# Substitutions in a nanobody against a recombinase catalytic domain

The target is a resolvase/invertase-type recombinase catalytic domain-containing protein from Bacillota.

Target sequence: MKKQKTEVVVYFPYGDKEKEKLVKNYCKNNDYKIVQIFRGSNDIDLDDIMWDKAIFKMYNTIIDLSKKHKIEKVILYELNDLNYGLHSQIAICEYMLQVDVIVETIKQGEYVLDFNFDSSLEIIS

Starting nanobody, numbered sequentially along the chain: QVQLVESGGGLVQTGGSLRLSCAASGRTFSILTMGWFRQAPGKEREFVSSIFWLSGTTFYANSVKGRFTISRDNAKNTVYLQMNSLKAEDTAVYYCAAIVFFRPSIISPENYDYWGQGTQVTVSS

Predicted structure:
Amino acid sequence: MKKQKTEVVVYFPYGDKEKEKLVKNYCKNNDYKIVQIFRGSNDIDLDDIMWDKAIFKMYNTIIDLSKKHKIEKVILYELNDLNYGLHSQIAICEYMLQVDVIVETIKQGEYVLDFNFDSSLEIIS
Amino acid sequence: QVQLVESGGGLVQTGGSLRLSCAASGRTFSILTMGWFRQAPGKEREFVSSIFWLSGTTFYANSVKGRFTISRDNAKNTVYLQMNSLKAEDTAVYYCAAIVFFRPSIISPENYDYWGQGTQVTVSS
Repeated sequence: MKKQKTEVVVYFPYGDKEKEKLVKNYCKNNDYKIVQIFRGSNDIDLDDIMWDKAIFKMYNTIIDLSKKHKIEKVILYELNDLNYGLHSQIAICEYMLQVDVIVETIKQGEYVLDFNFDSSLEIIS
Repeated sequence: QVQLVESGGGLVQTGGSLRLSCAASGRTFSILTMGWFRQAPGKEREFVSSIFWLSGTTFYANSVKGRFTISRDNAKNTVYLQMNSLKAEDTAVYYCAAIVFFRPSIISPENYDYWGQGTQVTVSS
């Protein structure tokens, strides 16, 4: 029987060709099959500046793709590439994990449930 | 689809403690994040604390860090807010809220899909 490759989606910041190369090479070296590529948007929705439309689209596309694929991971270089503050980066990882998708970063490794962030970080109220 | 009911508010002296509860019912399997917000007269509703439903990871507004503790009991679909060392500026209506649809920012009230009725907390000297 042929071994099926781990199916992944990838994300890198808008216009960041260096990180695009790094993420694609990482997937090649780990024998990951890239099902979909997402690039960060420079198009900010005026109604919700805390949203990156690419991240929202990525989550919903993963749900739709799961009808034909078993997407196992989102691959990116580092969590800061999600272009959100730390609490939002963790939320993205947590919500992906709730739909059985692991966020894996080249620089920081896989997000896991016991990942220890300092939850006392300042949040502007 | 999700109903939230707060309890535990009341009148307390400066330096005192209160414990708020928020019972969730309905389609609780869809909850991603539970949060507490508060609104003082003439002010905007502000973030107090949140907890991710899956992991139990918590975040706090800087103004309550070290004094308030959010926790959960998943068997009862209930979150709690333990409020210690209360100050006059903690006087507000406290609201429980839930994120059900994917939205990474946990501090923005507009990202929360369901809200409780609110419970009054009054801190007197």

All structures are computed rather than measured, and each change in binding reflects how a structure prediction model rates that variant's interface.

## Candidate 1: F59L and S105D

Problem: How does the nanobody respond to F59L in CDR2 and S105D in CDR3?

Solution: It is predicted to bind far more tightly, and both substitutions carry forward. The smaller L59 trades phenylalanine's contacts with target H87, I90 and I123 for one with L121. Where serine only grazed the target, D105 hydrogen-bonds to H87, and the binder's P104 gains a backbone hydrogen bond to target S88. These bonds may help, but neither substitution is tested alone.

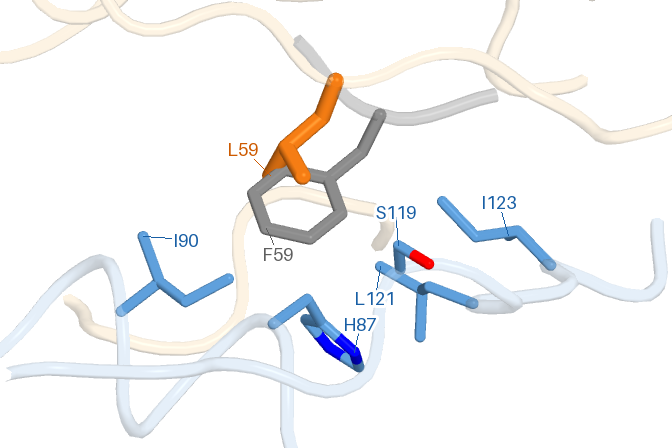
F59L near target H87, I90, L121 and I123, with the old side chain gray, the new one orange and target residues blue. In every panel, a dashed line is a polar contact in that particular model; the text goes by what most predictions agree on, which may be fewer bonds.

## Candidate 2: L32V and T33Q

Problem: What follows from L32V and T33Q, side by side in CDR1?

Solution: Predicted affinity is much lower, so candidate 1 stays. V32 still touches target Y95 and Q98, but Q33 loses threonine's hydrogen bond to Y95, perhaps because it is too long. The binder's I31 also loses its backbone bond to target Q98. A new backbone bond from binder R103 to Y95 apparently cannot compensate.

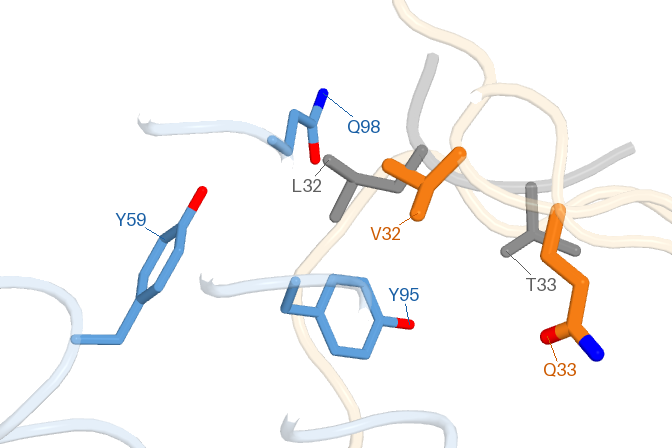
L32V and T33Q with target Y59, Y95 and Q98.

## Candidate 3: T33M and R103F

Problem: Do two hydrophobic substitutions, T33M in CDR1 and R103F in CDR3, improve on candidate 1?

Solution: The pair scores below it and is dropped. F103 rests against target W51, where arginine only brushed Y95. Methionine, however, lacks threonine's hydroxyl, and the hydrogen bond from position 33 to target Y95 disappears again, a plausible cost.

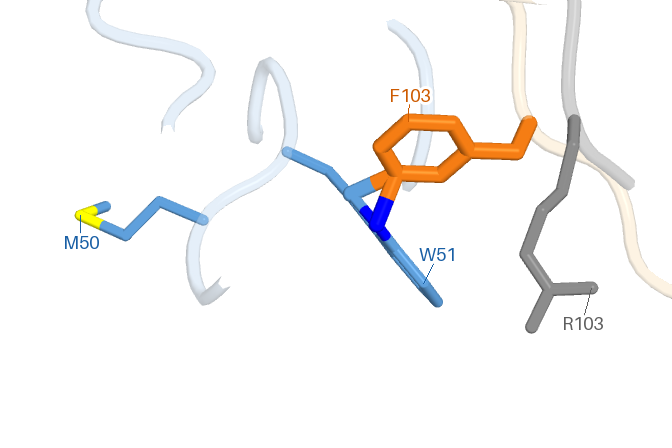
R103F beside target M50 and W51.

## Candidate 4: T57R, I107D and S108R

Problem: What happens when charges enter CDR2 through T57R and CDR3 through I107D and S108R?

Solution: Predicted affinity is higher, making this the best design so far. T57 offered one hydrogen bond to target E94. The long, positive R57 forms a salt bridge with that helix residue and reaches a target loop, hydrogen-bonding to Y111 and the backbone of L113 and F115. D107 exchanges target H87 and I123 for I124, while R108 only skims M50. R57 seems the likeliest contributor, though all three arrive together.

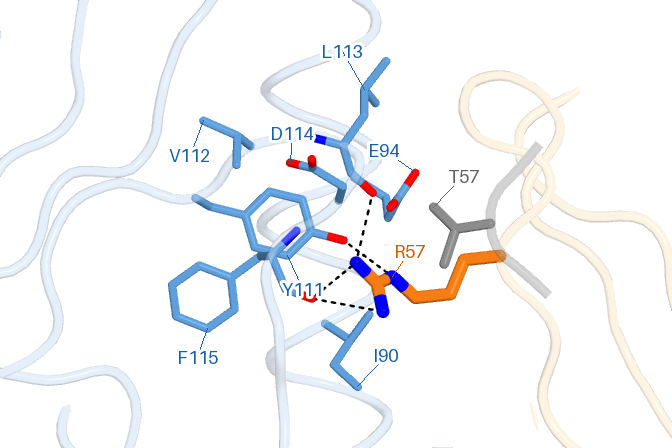
T57R with target E94, Y111, L113 and F115.

## Candidate 5: L59F and F102L

Problem: How does candidate 4 fare with L59F in CDR2 and F102L in CDR3?

Solution: This variant is predicted to bind much more weakly and is set aside. Binder position 59 touches the same target residues either way. F102, though, nestles among target I55, F56, Y59, I92 and Y95, and leucine retains only the two tyrosines. This hydrophobic patch probably needs the larger ring to cover it.

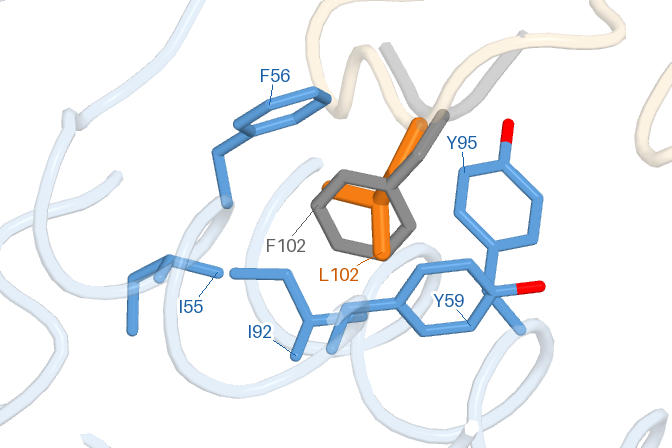
F102L among target I55, F56, Y59, I92 and Y95.

## Candidate 6: F52L and D105E

Problem: Where do F52L in CDR2 and D105E in CDR3 leave the design?

Solution: It scores above candidate 4 and becomes the best design so far. L52 keeps target I90, A91 and E94 but gives up Y95. E105 stays against target Y84 without aspartate's hydrogen bond to S88. The binder's S55 gains a backbone bond to target E94, so a smaller residue at 52 may let CDR2 settle closer. The contacts explain this gain only partly.

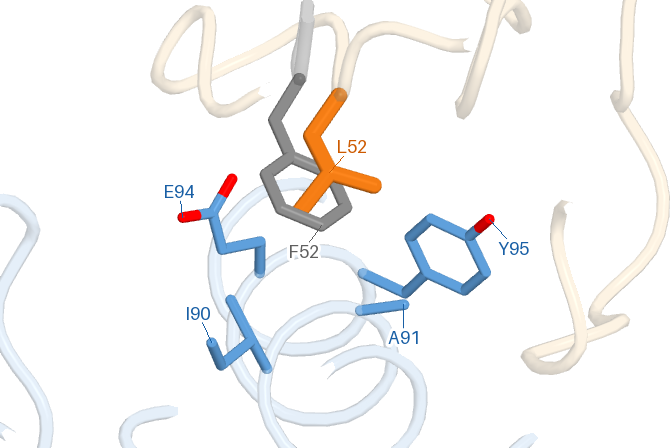
F52L against target I90, A91, E94 and Y95.

## Candidate 7: L54N and R57P

Problem: What is the effect of L54N and R57P, both in CDR2?

Solution: Predicted affinity falls far below that of candidate 6, which stays. The variant cannot be placed reliably, so its contacts are unknown. Polar asparagine would presumably suit target L97 and L113 less well than leucine does, and proline cannot supply arginine's salt bridge or hydrogen bonds.

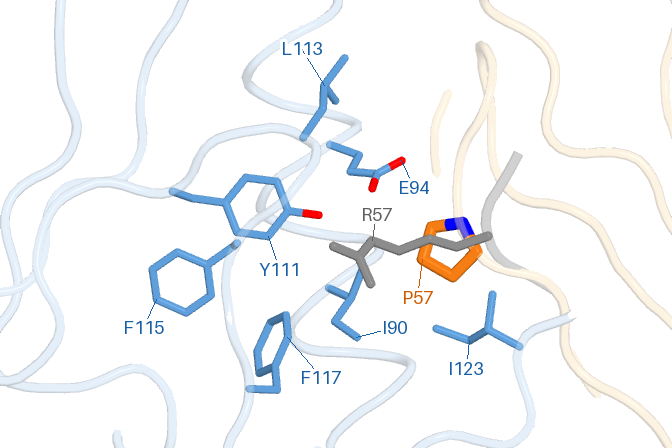
R57P laid onto the earlier design's pose, near target E94, Y111, L113 and F115.

## Candidate 8: L32M and L59H

Problem: Is anything gained from L32M in CDR1 with L59H in CDR2?

Solution: The variant is predicted to bind more weakly and is not kept. M32 adds target Y59 to leucine's contact with Y95, and H59 adds a hydrogen bond to target H87 while still leaning on it. The contacts do not explain the decline.

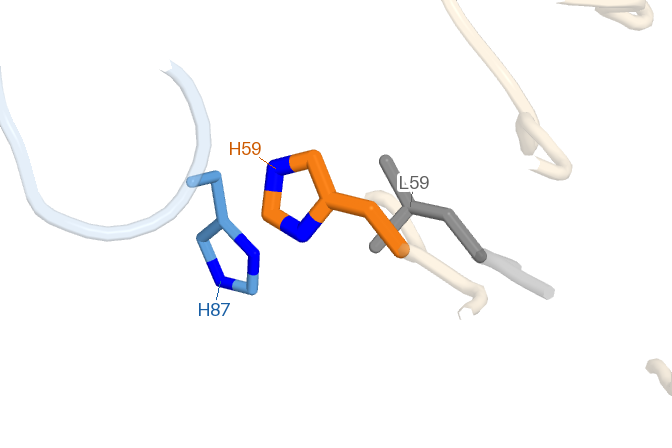
L59H next to target H87.

## Candidate 9: F102L and D107G

Problem: How do F102L and D107G, both in CDR3, compare with candidate 6?

Solution: They score far below it and are discarded. Binder position 107 has little contact before or after. L102 again holds only target Y59 and Y95, losing I55, F56, I92 and M96. Seeing the same loss with a different partner substitution strengthens the case for phenylalanine.

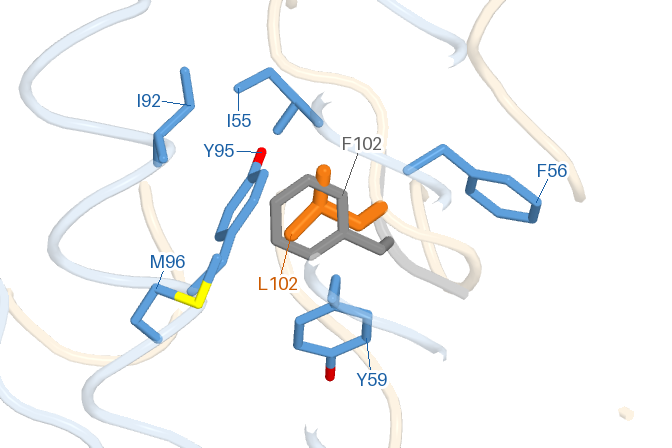
F102L with target I55, F56, Y59, I92, Y95 and M96.

## Candidate 10: L32F, S55N and R57D

Problem: What comes of combining L32F in CDR1 with S55N and R57D in CDR2?

Solution: Much weaker binding is predicted, so candidate 6 stands. No dependable pose emerges. D57 would put a negative charge where arginine paired with target E94, probably causing repulsion. The bulkier N55 and F32 could also disturb contacts with target E94 and Y95, respectively.

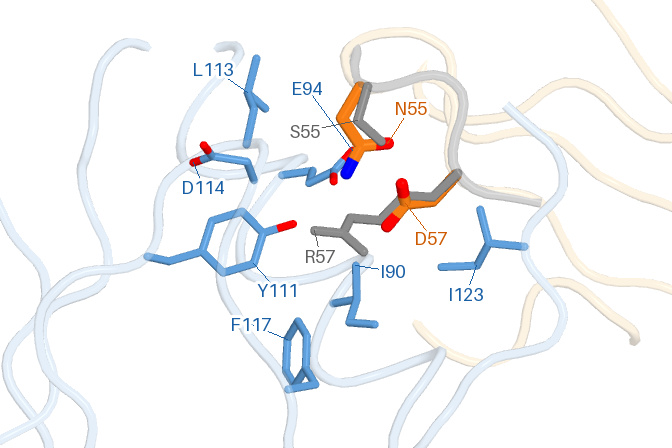
R57D and S55N laid onto the earlier design's pose, near target E94, Y111 and L113.

## Candidate 11: F29H, L32Q and L52W

Problem: How does the design take F29H and L32Q in CDR1 plus L52W in CDR2?

Solution: Its predicted affinity is far lower, and none is kept. The binding arrangement is too uncertain to read. Tryptophan may crowd target I90, A91 and E94, and glutamine replaces a hydrophobic partner of target Y95. The binder's F29 had only grazed target Q98.

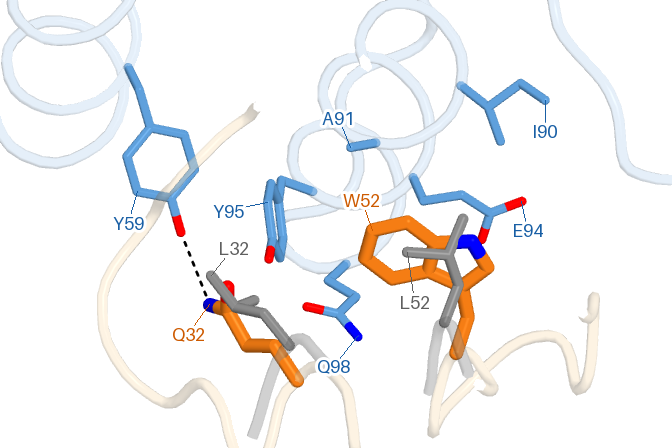
L52W and L32Q with target I90, A91, E94 and Y95.

## Candidate 12: I31L and R57P

Problem: What results from I31L in CDR1 alongside R57P in CDR2?

Solution: The pair scores far below candidate 6 and is dropped, with no trustworthy pose. The binder's I31 bonds to target Q98 through its backbone, which leucine could in principle also do. Suspicion therefore falls on proline, which removes arginine's bonds and constrains the loop.

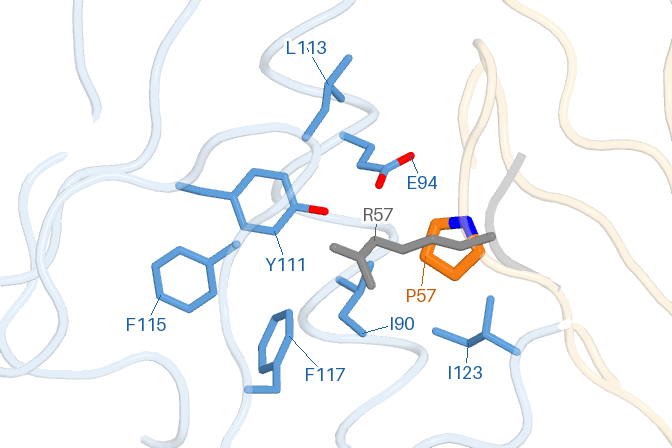
R57P laid onto the earlier design's pose, beside target E94, Y111, L113 and F115.

## Candidate 13: R57S and R103Y

Problem: What if two arginines are replaced, through R57S in CDR2 and R103Y in CDR3?

Solution: Predicted affinity is lower, leaving candidate 6 in place. The short S57 just reaches target E94, without the salt bridge or the bonds to the target loop. Y103 loses the backbone bond to target Y95 and only brushes it and M50. Either loss could matter.

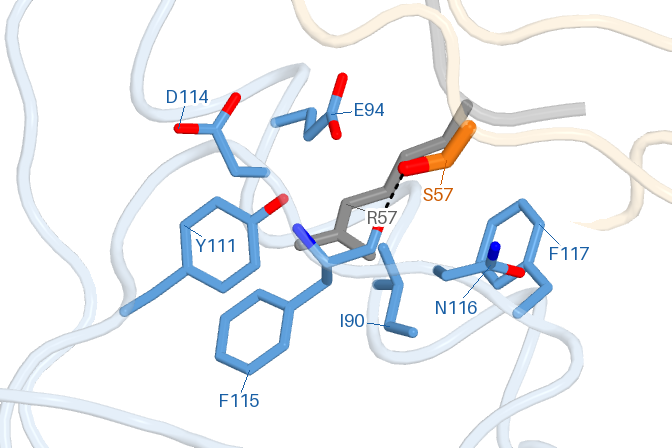
R57S near target E94, Y111 and F115.

## Candidate 14: I31P and E105I

Problem: How do I31P in CDR1 and E105I in CDR3 affect the design?

Solution: It is predicted to bind more weakly, so neither carries forward. P31 keeps the backbone bond to target Q98, and I105 still meets target Y84. The binder's P104 no longer nestles against target S88, but the contacts otherwise explain little.

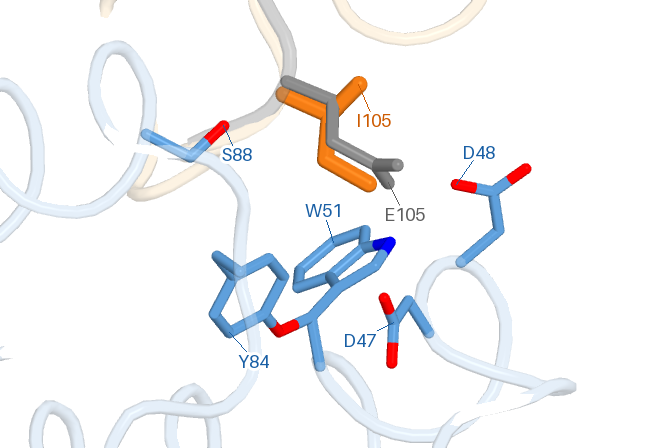
E105I with target D47, D48, W51, Y84 and S88.

## Candidate 15: T33D and S55A

Problem: What follows when T33D in CDR1 and S55A in CDR2 each remove a hydroxyl?

Solution: The variant scores far below candidate 6 and is set aside. D33 loses the hydrogen bond to target Y95, and A55 keeps only its backbone bond to target E94. Binder F102 also loses target M96. Both hydroxyls plausibly help seat the loops against the helix.

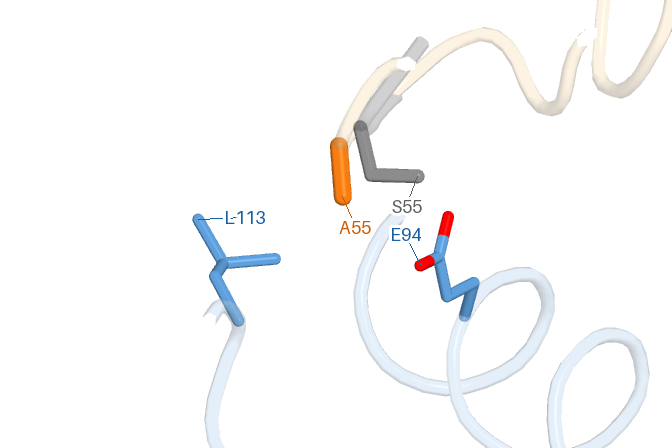
S55A beside target E94 and L113.

## What the predictions favor

Candidate 6 is the best design overall, carrying F52L, T57R, F59L, S105E, I107D and S108R. It is predicted to bind far more tightly than the starting nanobody, with moderate confidence in the modelled interface.

Final sequence: QVQLVESGGGLVQTGGSLRLSCAASGRTFSILTMGWFRQAPGKEREFVSSILWLSGRTLYANSVKGRFTISRDNAKNTVYLQMNSLKAEDTAVYYCAAIVFFRPEIDRPENYDYWGQGTQVTVSS

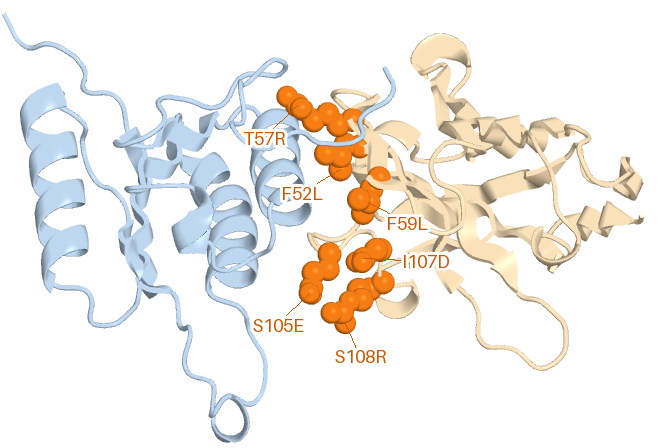
The final complex, with the target pale blue, the binder pale orange and side chains that differ from the start as orange spheres.

The predictions favor a binder that grips the target's helical surface from H87 to Q98. Around target E94, they favor a long, positive side chain at binder position 57 and a small hydroxyl at 55. Target Y95 suits a threonine at binder position 33, and the hydrophobic patch including I55, F56 and I92 suits an aromatic ring at 102. Leucines at binder positions 32, 52, 54 and 59 provide packing, while an acidic residue at 105 lies beside target Y84.

Since substitutions always come in groups, these preferences remain inferences. The predictions argue against shrinking the binder's F102, removing the hydroxyls at 33 and 55, or placing proline, aspartate or serine at 57, and more tentatively against tryptophan at 52.